User: The target is an acyl carrier protein from Bacillaceae.

Target sequence: MNKNIKQKIDEILQEVFEIESVDESLLSRESNATWDSLKHLEIIMAIEEEFDIRFSAIEVTEVMNASDLYKIVEKKLYM

Starting nanobody, numbered sequentially along its chain: QVQLVESGGGLVQAGGSLRLSCAASESISSLKQMGWFRQAPGPEREFVATIYLKLDIIYYRNSVKGRFTISRDNAKNTVYLQMNNMKPEDTAVYYCAASFSNTGVQPENLTYWGQGTQVTVSS

The two are predicted to dock like this:
Amino acid sequence: MNKNIKQKIDEILQEVFEIESVDESLLSRESNATWDSLKHLEIIMAIEEEFDIRFSAIEVTEVMNASDLYKIVEKKLYM
Amino acid sequence: QVQLVESGGGLVQAGGSLRLSCAASESISSLKQMGWFRQAPGPEREFVATIYLKLDIIYYRNSVKGRFTISRDNAKNTVYLQMNNMKPEDTAVYYCAASFSNTGVQPENLTYWGQGTQVTVSS
Repeated sequence: MNKNIKQKIDEILQEVFEIESVDESLLSRESNATWDSLKHLEIIMAIEEEFDIRFSAIEVTEVMNASDLYKIVEKKLYM
Repeated sequence: QVQLVESGGGLVQAGGSLRLSCAASESISSLKQMGWFRQAPGPEREFVATIYLKLDIIYYRNSVKGRFTISRDNAKNTVYLQMNNMKPEDTAVYYCAASFSNTGVQPENLTYWGQGTQVTVSS
């Protein structure tokens, strides 16, 4: 995993959720009620702007946690 | 419209080194991606190295990782490819490419291309 990708995404998640650190294993839609549909779109749009990329509708639906974000962004920059 | 000019190609013996340069007509601080591609005899250009200039993220083709280094000099609007421990299979025409978008590493997604510089590695 590229450290710059993880760092930039973690900064977005920290800001959106108002937390000081990201725990990949705990920060998920399943375990966090505050990760609702509005927060989800806010996260996606912030990442799209930061990296100058676009998520597909399927990718937006498939994101369930921070690790999914790291993987999708890395794939778009390498593929 | 961006113009890219490659230089530094030539003939080198296996195990040797060359440094390619790509000068851009635009400030590289306004571009989002620059990279190096190569074409051996055959139809396809293949990815060698890219830098995402705003993100400061670098990727290499696996076969050149550890031997080639992409770098930049913003003051000179130039991107470099340092090629060390060269092998005969590195023989190709090397192209510089650029984009105002982060496009990935498929050559069809890059917008601006140089004319290419020949690199030949003799055994």

Every structure and outcome here is a prediction, with no binding measurements involved.

If the first round swaps in Tyr52→Leu + Leu55→Thr + Gly104→Gln, does the binder hold onto the target any differently?

Expert: Yes, its predicted hold is far weaker. In the starting design, CDR2's Tyr52 rests on target Leu77 and hydrogen-bonds to its backbone, while Leu55 lies against target Lys8, Phe51 and Leu77. Gly104 in CDR3 only grazes the target. The variant has no reliable pose, and no single edit can be blamed.

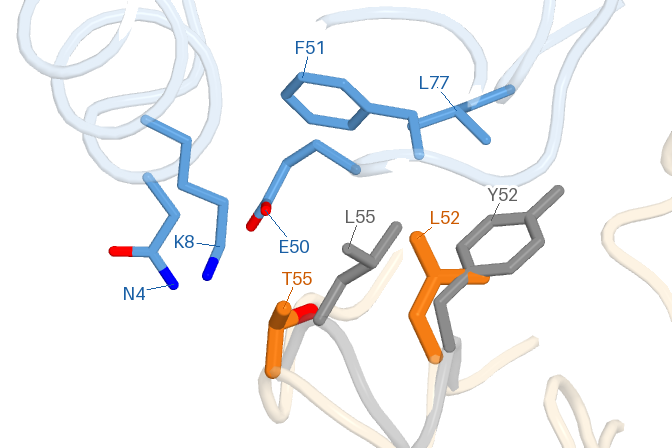
Leu55→Thr + Tyr52→Leu laid onto the starting pose near target Lys8, Phe51 and Leu77, with old side chains gray, new ones orange and target residues blue. In every panel, a dashed line is a polar contact in that particular model; the discussion ignores those that don't recur across predictions.

User: Tighter or looser binding after Leu55→Phe alone?

Expert: Much looser, as modelled, with no dependable pose. Phenylalanine is still hydrophobic, so the space beside target Lys8, Phe51 and Leu77 probably suits leucine's shape better than a rigid ring.

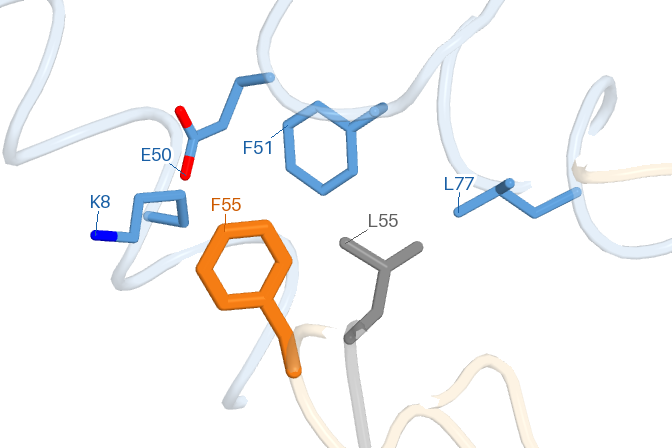
Leu55→Phe beside target Lys8, Glu50, Phe51 and Leu77.

User: In what direction, if any, would Tyr52→Arg + Leu55→Tyr move binding?

Expert: Steeply downward, in the prediction, and the pose is again uncertain. Another ring replaces Leu55, while a charge replaces the tyrosine on hydrophobic target Leu77. Either could hurt.

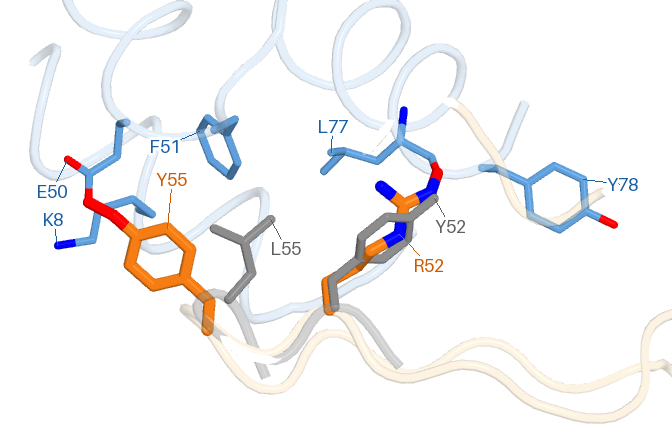
Leu55→Tyr + Tyr52→Arg near target Lys8, Phe51, Leu77 and Tyr78.

User: Is binding preserved, improved, or reduced following Tyr59→Phe?

Expert: Improved, by prediction. This CDR2 ring keeps its contacts with target Leu77 and Tyr78 and now also meets Glu74. Dropping the hydroxyl probably lets it settle against that helix without burying a polar group. This variant becomes the parent sequence.

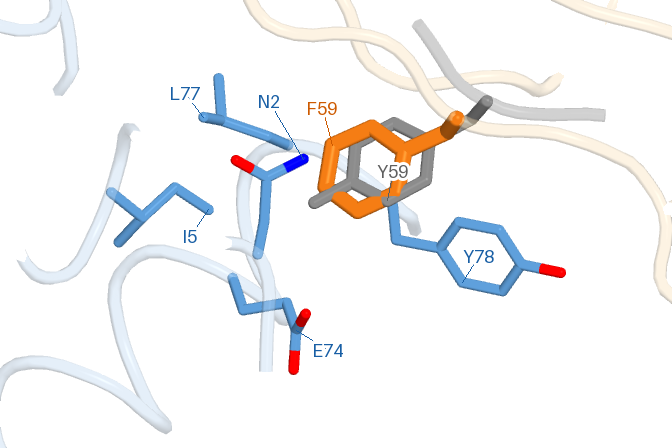
Tyr59→Phe beside target Glu74, Leu77 and Tyr78.

User: How does Ile58→His + Ser101→Lys + Asn102→Trp look for binding?

Expert: Very poor; predicted binding collapses and no credible pose emerges. In the parent, Ile58's backbone hydrogen-bonds to target Asn2, Ser101 brushes target Asp52, and Asn102 bonds to the backbone of target Phe51. Bulky tryptophan may disrupt that last bond, but the edits cannot be separated.

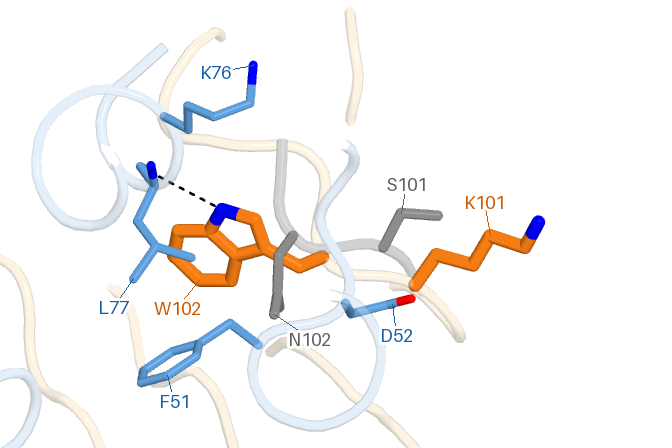
Asn102→Trp + Ser101→Lys near target Phe51, Asp52, Lys76 and Leu77.

User: With Leu55→Phe + Gly104→Asp + Val105→Pro, does the binder hold on any differently?

Expert: Yes, it is expected to lose much of its hold, and its placement is unresolved. Leu55→Phe is already costly alone. The other edits restrict the CDR3 backbone where Val105 leans on target Tyr78, though their share is unknown.

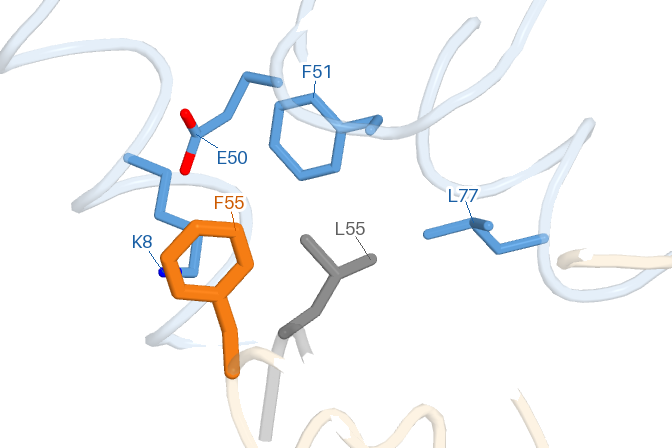
Leu55→Phe laid onto the parent's pose near target Lys8, Glu50, Phe51 and Leu77.

User: Tighter or looser after Leu31→Ile + Thr103→Asp + Leu110→Phe?

Expert: Tighter, as computed. None of the old side chains steadily touches the target, and of the new ones only Asp103 skims target Lys76 and Met79. Elsewhere, framework Phe47 meets target Tyr78, and Val105 forms a backbone-to-backbone hydrogen bond with it. Binder Lys32 loses its packing on target Asp52, as does binder Ile57 on target Asn4.

The gain may come from the loops settling differently, and no one edit earns the credit. All three enter the parent sequence.

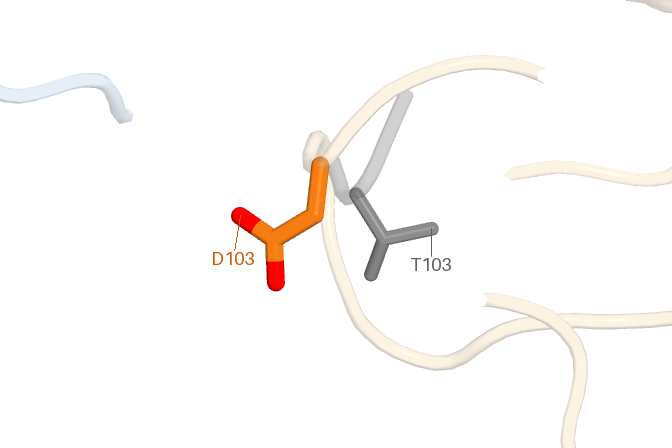
Thr103→Asp, with no target residue close enough to be drawn.

User: Which way, if any, would Tyr52→Val + Ser101→Thr move binding?

Expert: Upward, in the prediction. Valine gives up tyrosine's packing and hydrogen bond at target Leu77, and position 101 has no steady contact before or after. However, binder Lys54 now bonds to the backbone of target Glu49 and Glu50, and binder Lys32 rests on target Asp52 again. The smaller residue may let CDR2 shift toward that acidic helix end, though neither edit is isolated. Both join the parent sequence.

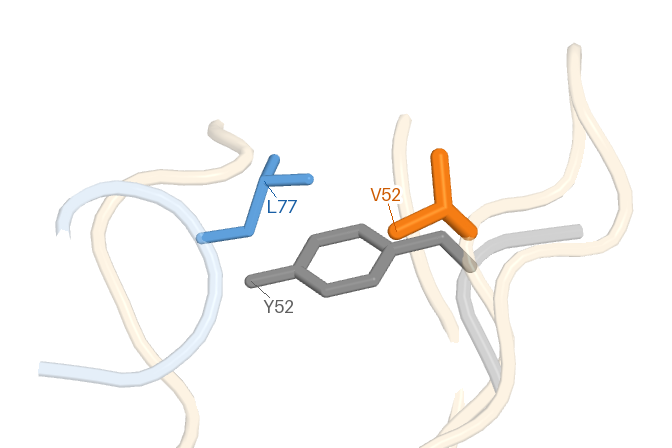
Tyr52→Val near target Leu77.

User: Is binding preserved, improved, or reduced following Asp103→Pro?

Expert: Reduced, as modelled. Proline reaches target Leu77, but neighbouring binder Asn102 loses its own contact there and its bond to the backbone of target Phe51. Binder Lys54 also loses its salt bridge to target Glu50. Proline's constrained backbone probably pulls CDR3 out of position.

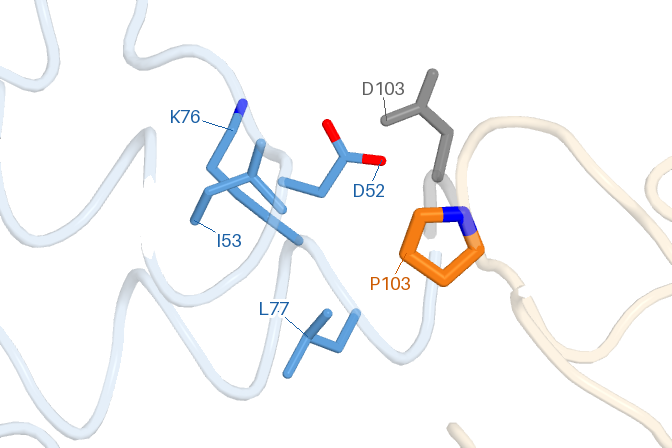
Asp103→Pro near target Asp52, Ile53, Lys76 and Leu77.

User: How does Ile58→Asp look for binding?

Expert: Very poor; predicted binding deteriorates sharply. This CDR2 position keeps its backbone hydrogen bond to target Asn2, so the contacts don't explain the loss. Isoleucine may support the local strand better than aspartate does.

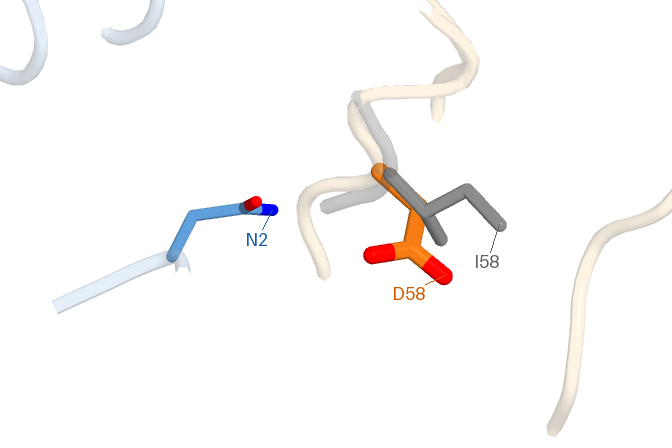
Ile58→Asp beside target Asn2.

User: If we swap in Asn102→Glu, does the hold change?

Expert: Yes, the predicted hold weakens greatly, leaving no trustworthy pose. Asn102 lies against target Leu77 and bonds to the backbone of target Phe51. Glutamate is longer, cannot donate a side-chain hydrogen bond, and brings negative charge near target Glu50 and Asp52. A compact, neutral amide seems a better fit.

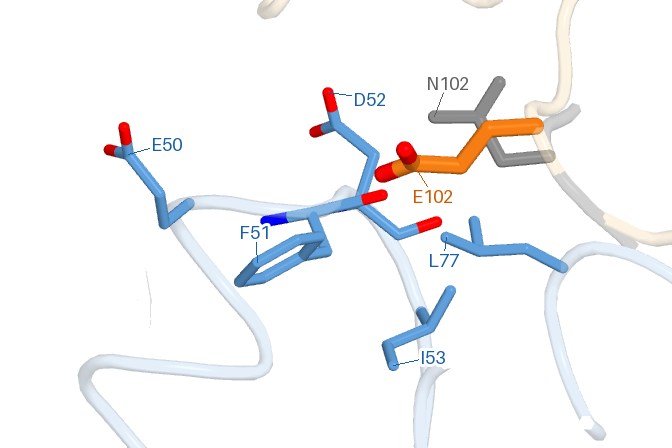
Asn102→Glu laid onto the parent's pose near target Glu50, Phe51, Asp52 and Leu77.

User: Tighter or looser after Phe59→Tyr?

Expert: Far looser, by prediction. With its hydroxyl back, the ring keeps target Leu77 and Tyr78 but loses Glu74. CDR3 gains contacts along target Asp52, Ile53 and Arg54, while CDR2 loses ties to target Asn4, Glu49 and Glu50. The hydroxyl appears to shift the whole binder, and the result agrees with round four.

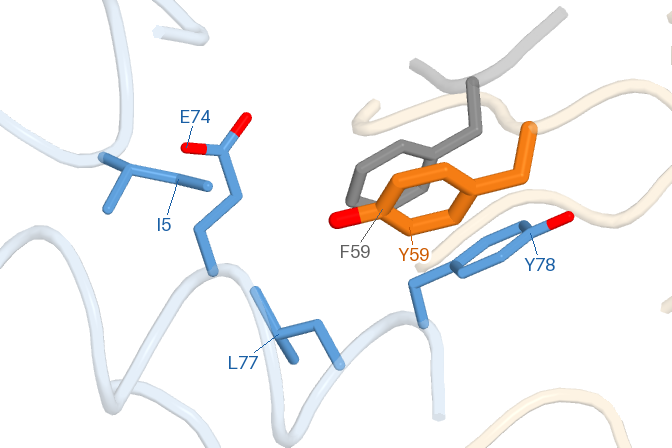
Phe59→Tyr beside target Ile5, Glu74, Leu77 and Tyr78.

User: In what direction would Val52→Tyr + Ser99→Lys move binding?

Expert: Downward, as computed. Tyrosine regains its packing and hydrogen bond at target Leu77, while CDR3 position 99 stays out of steady contact. Binder Lys54 loses its bonds to the backbone of target Glu49 and Glu50, and binder Lys32 its packing on target Asp52. This mirrors round eight and suggests that Tyr52 competes with those contacts, although Lys99 may also contribute.

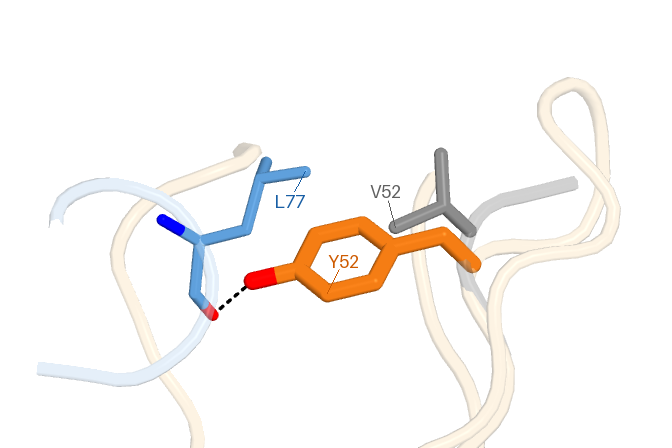
Val52→Tyr beside target Leu77.

User: Is binding preserved, improved, or reduced following Phe59→Met + Asn102→Tyr?

Expert: Greatly reduced, in the prediction, with no settled pose. A flexible chain replaces the ring against target Glu74, Leu77 and Tyr78, and a large ring replaces the amide bonded to target Phe51. Either change could be responsible.

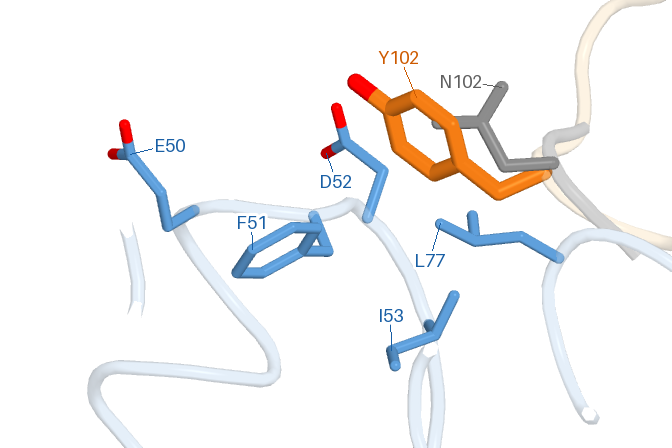
Asn102→Tyr laid onto the parent's pose near target Phe51, Asp52 and Leu77.

User: How does Asp56→Ser + Val105→Thr look?

Expert: Poor; modelled binding declines. Ser56 keeps the backbone bond to target Asn4. Thr105 keeps valine's contacts with target Tyr78 and even adds a hydrogen bond to its backbone, but binder Leu55 loses its backbone bond to target Asn4. The new bond may not repay the cost of shielding a hydroxyl from water, or CDR2 may depend on Asp56 for its shape.

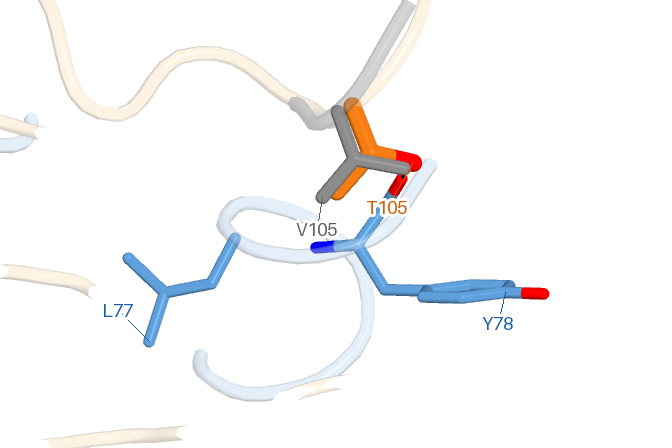
Val105→Thr beside target Leu77 and Tyr78.

User: Does the Leu55→Ser variant hold on any differently?

Expert: Yes, its expected hold is much weaker. Leucine touches target Lys8, Glu50 and Phe51, and its backbone bonds to target Asn4. Serine keeps only the Lys8 contact, and binder Lys54 loses its salt bridge and hydrogen bond to target Glu50. With small polar residues and rings both faring badly, this site seems to need a medium-sized aliphatic side chain.

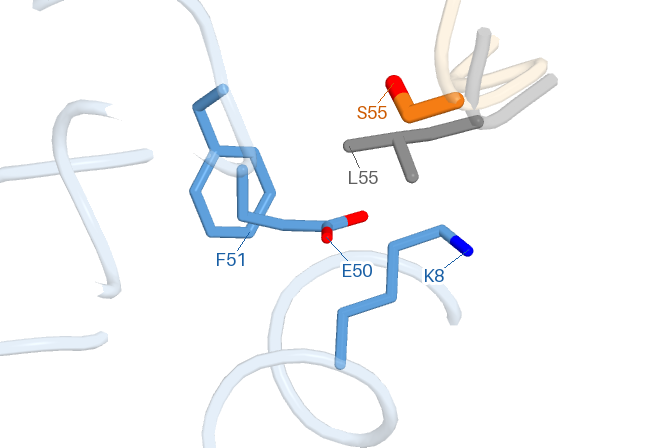
Leu55→Ser near target Lys8, Glu50 and Phe51.

User: Tighter or looser after Gln33→Ala + Lys54→Gln?

Expert: Much looser, as predicted by a model whose pose is unreliable. Gln33 in CDR1 has no steady target contact, whereas Lys54 forms a salt bridge with target Glu50 and bonds to the backbone of target Glu49 and Glu50. Losing positive charge at this acidic helix end is a plausible cause, but Ala33 is not ruled out.

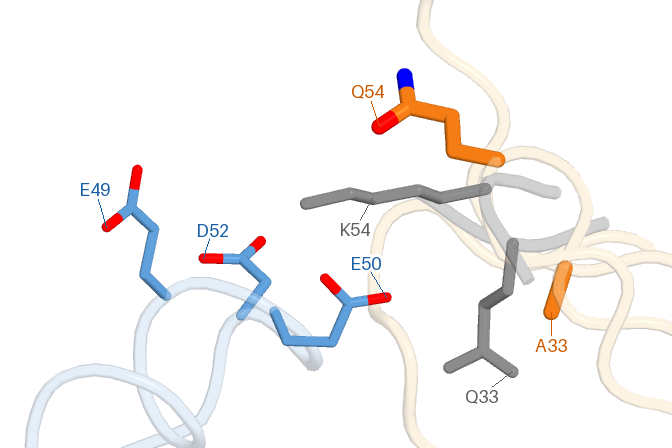
Lys54→Gln + Gln33→Ala near target Glu49, Glu50 and Asp52.

User: Which way would Ser99→Lys + Thr111→Asp move binding?

Expert: Sharply downward, as computed. Neither CDR3 position steadily touches the target before or after, yet binder Lys54 loses its salt bridge to target Glu50. The contacts say little about why; the new charges might reshape the loop.

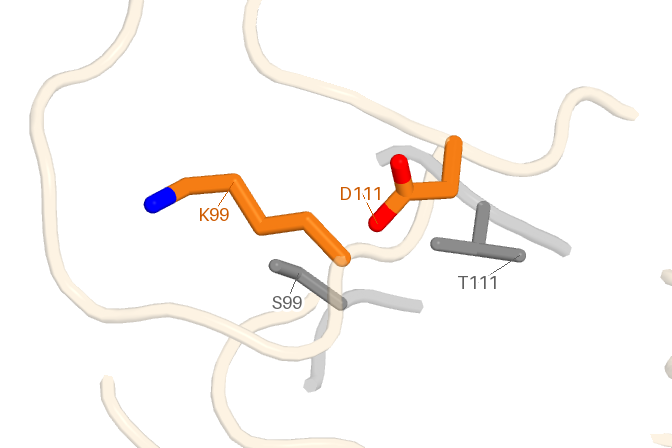
Ser99→Lys + Thr111→Asp, with no target residue close enough to be drawn.

User: Is binding preserved, improved, or reduced following Ile57→Leu?

Expert: Greatly reduced, by prediction. Isoleucine nestles among target Ile5, Phe51 and Leu77, and leucine trades the Leu77 contact for Asn4. Backbone bonds from binder Leu55 and Asp56 to target Asn4 disappear, as does the one from binder Val105 to target Tyr78. The two side chains are isomers, so the position of the branch probably matters to how the binder sits.

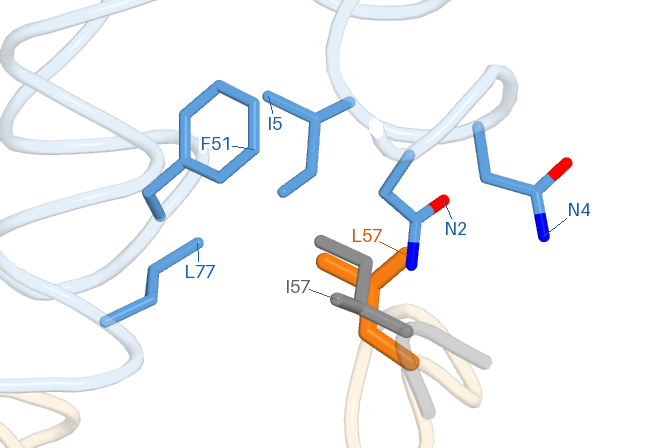
Ile57→Leu among target Asn4, Ile5, Phe51 and Leu77.

User: Which design is best overall?

Expert: The parent sequence from round eight, carrying Leu31→Ile + Tyr52→Val + Tyr59→Phe + Ser101→Thr + Thr103→Asp + Leu110→Phe. It is predicted to bind far better than the start, with moderate confidence in its interface.

Final sequence: QVQLVESGGGLVQAGGSLRLSCAASESISSIKQMGWFRQAPGPEREFVATIVLKLDIIFYRNSVKGRFTISRDNAKNTVYLQMNNMKPEDTAVYYCAASFTNDGVQPENFTYWGQGTQVTVSS

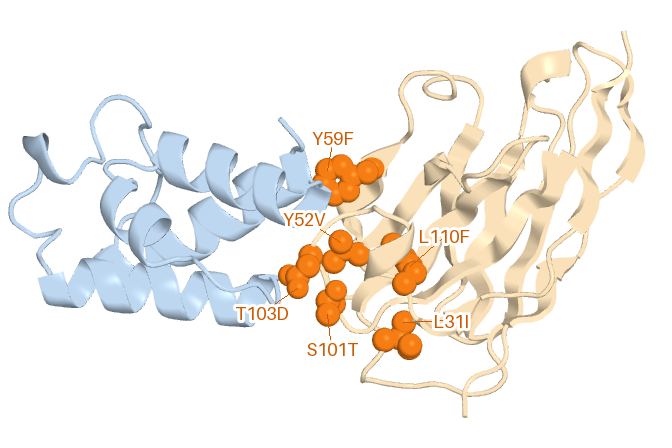
The whole final complex, with the target pale blue, the binder pale orange and side chains that differ from the start as orange spheres.

User: What does this target want from a binder?

Expert: The predictions favor closely fitted hydrophobic residues in CDR2: Leu55 against target Lys8 and Phe51, Ile57 among target Ile5, Phe51 and Leu77, and Phe59 against target Glu74, Leu77 and Tyr78. Binder Phe47 and Val105 also cover target Tyr78.

At the acidic edge, the favored design pairs binder Lys54 with target Glu50 and binder Lys32 with target Asp52, while neutral binder Asn102 bonds to the backbone of target Phe51. A small residue at binder position 52 appears to help this arrangement. Backbone hydrogen bonds tie CDR2 to target Asn2 and Asn4, and CDR3 to target Leu77 and Tyr78.

On the binder, the predictions argue against rings or small polar residues at 55, leucine at 57, aspartate at 58, tyrosine at 59, glutamate at 102 and proline at 103. Large rings at 102 and lysine at 99 are also suspect, though they appear only alongside other edits. An extra contact is worth little here if it displaces the ones around it.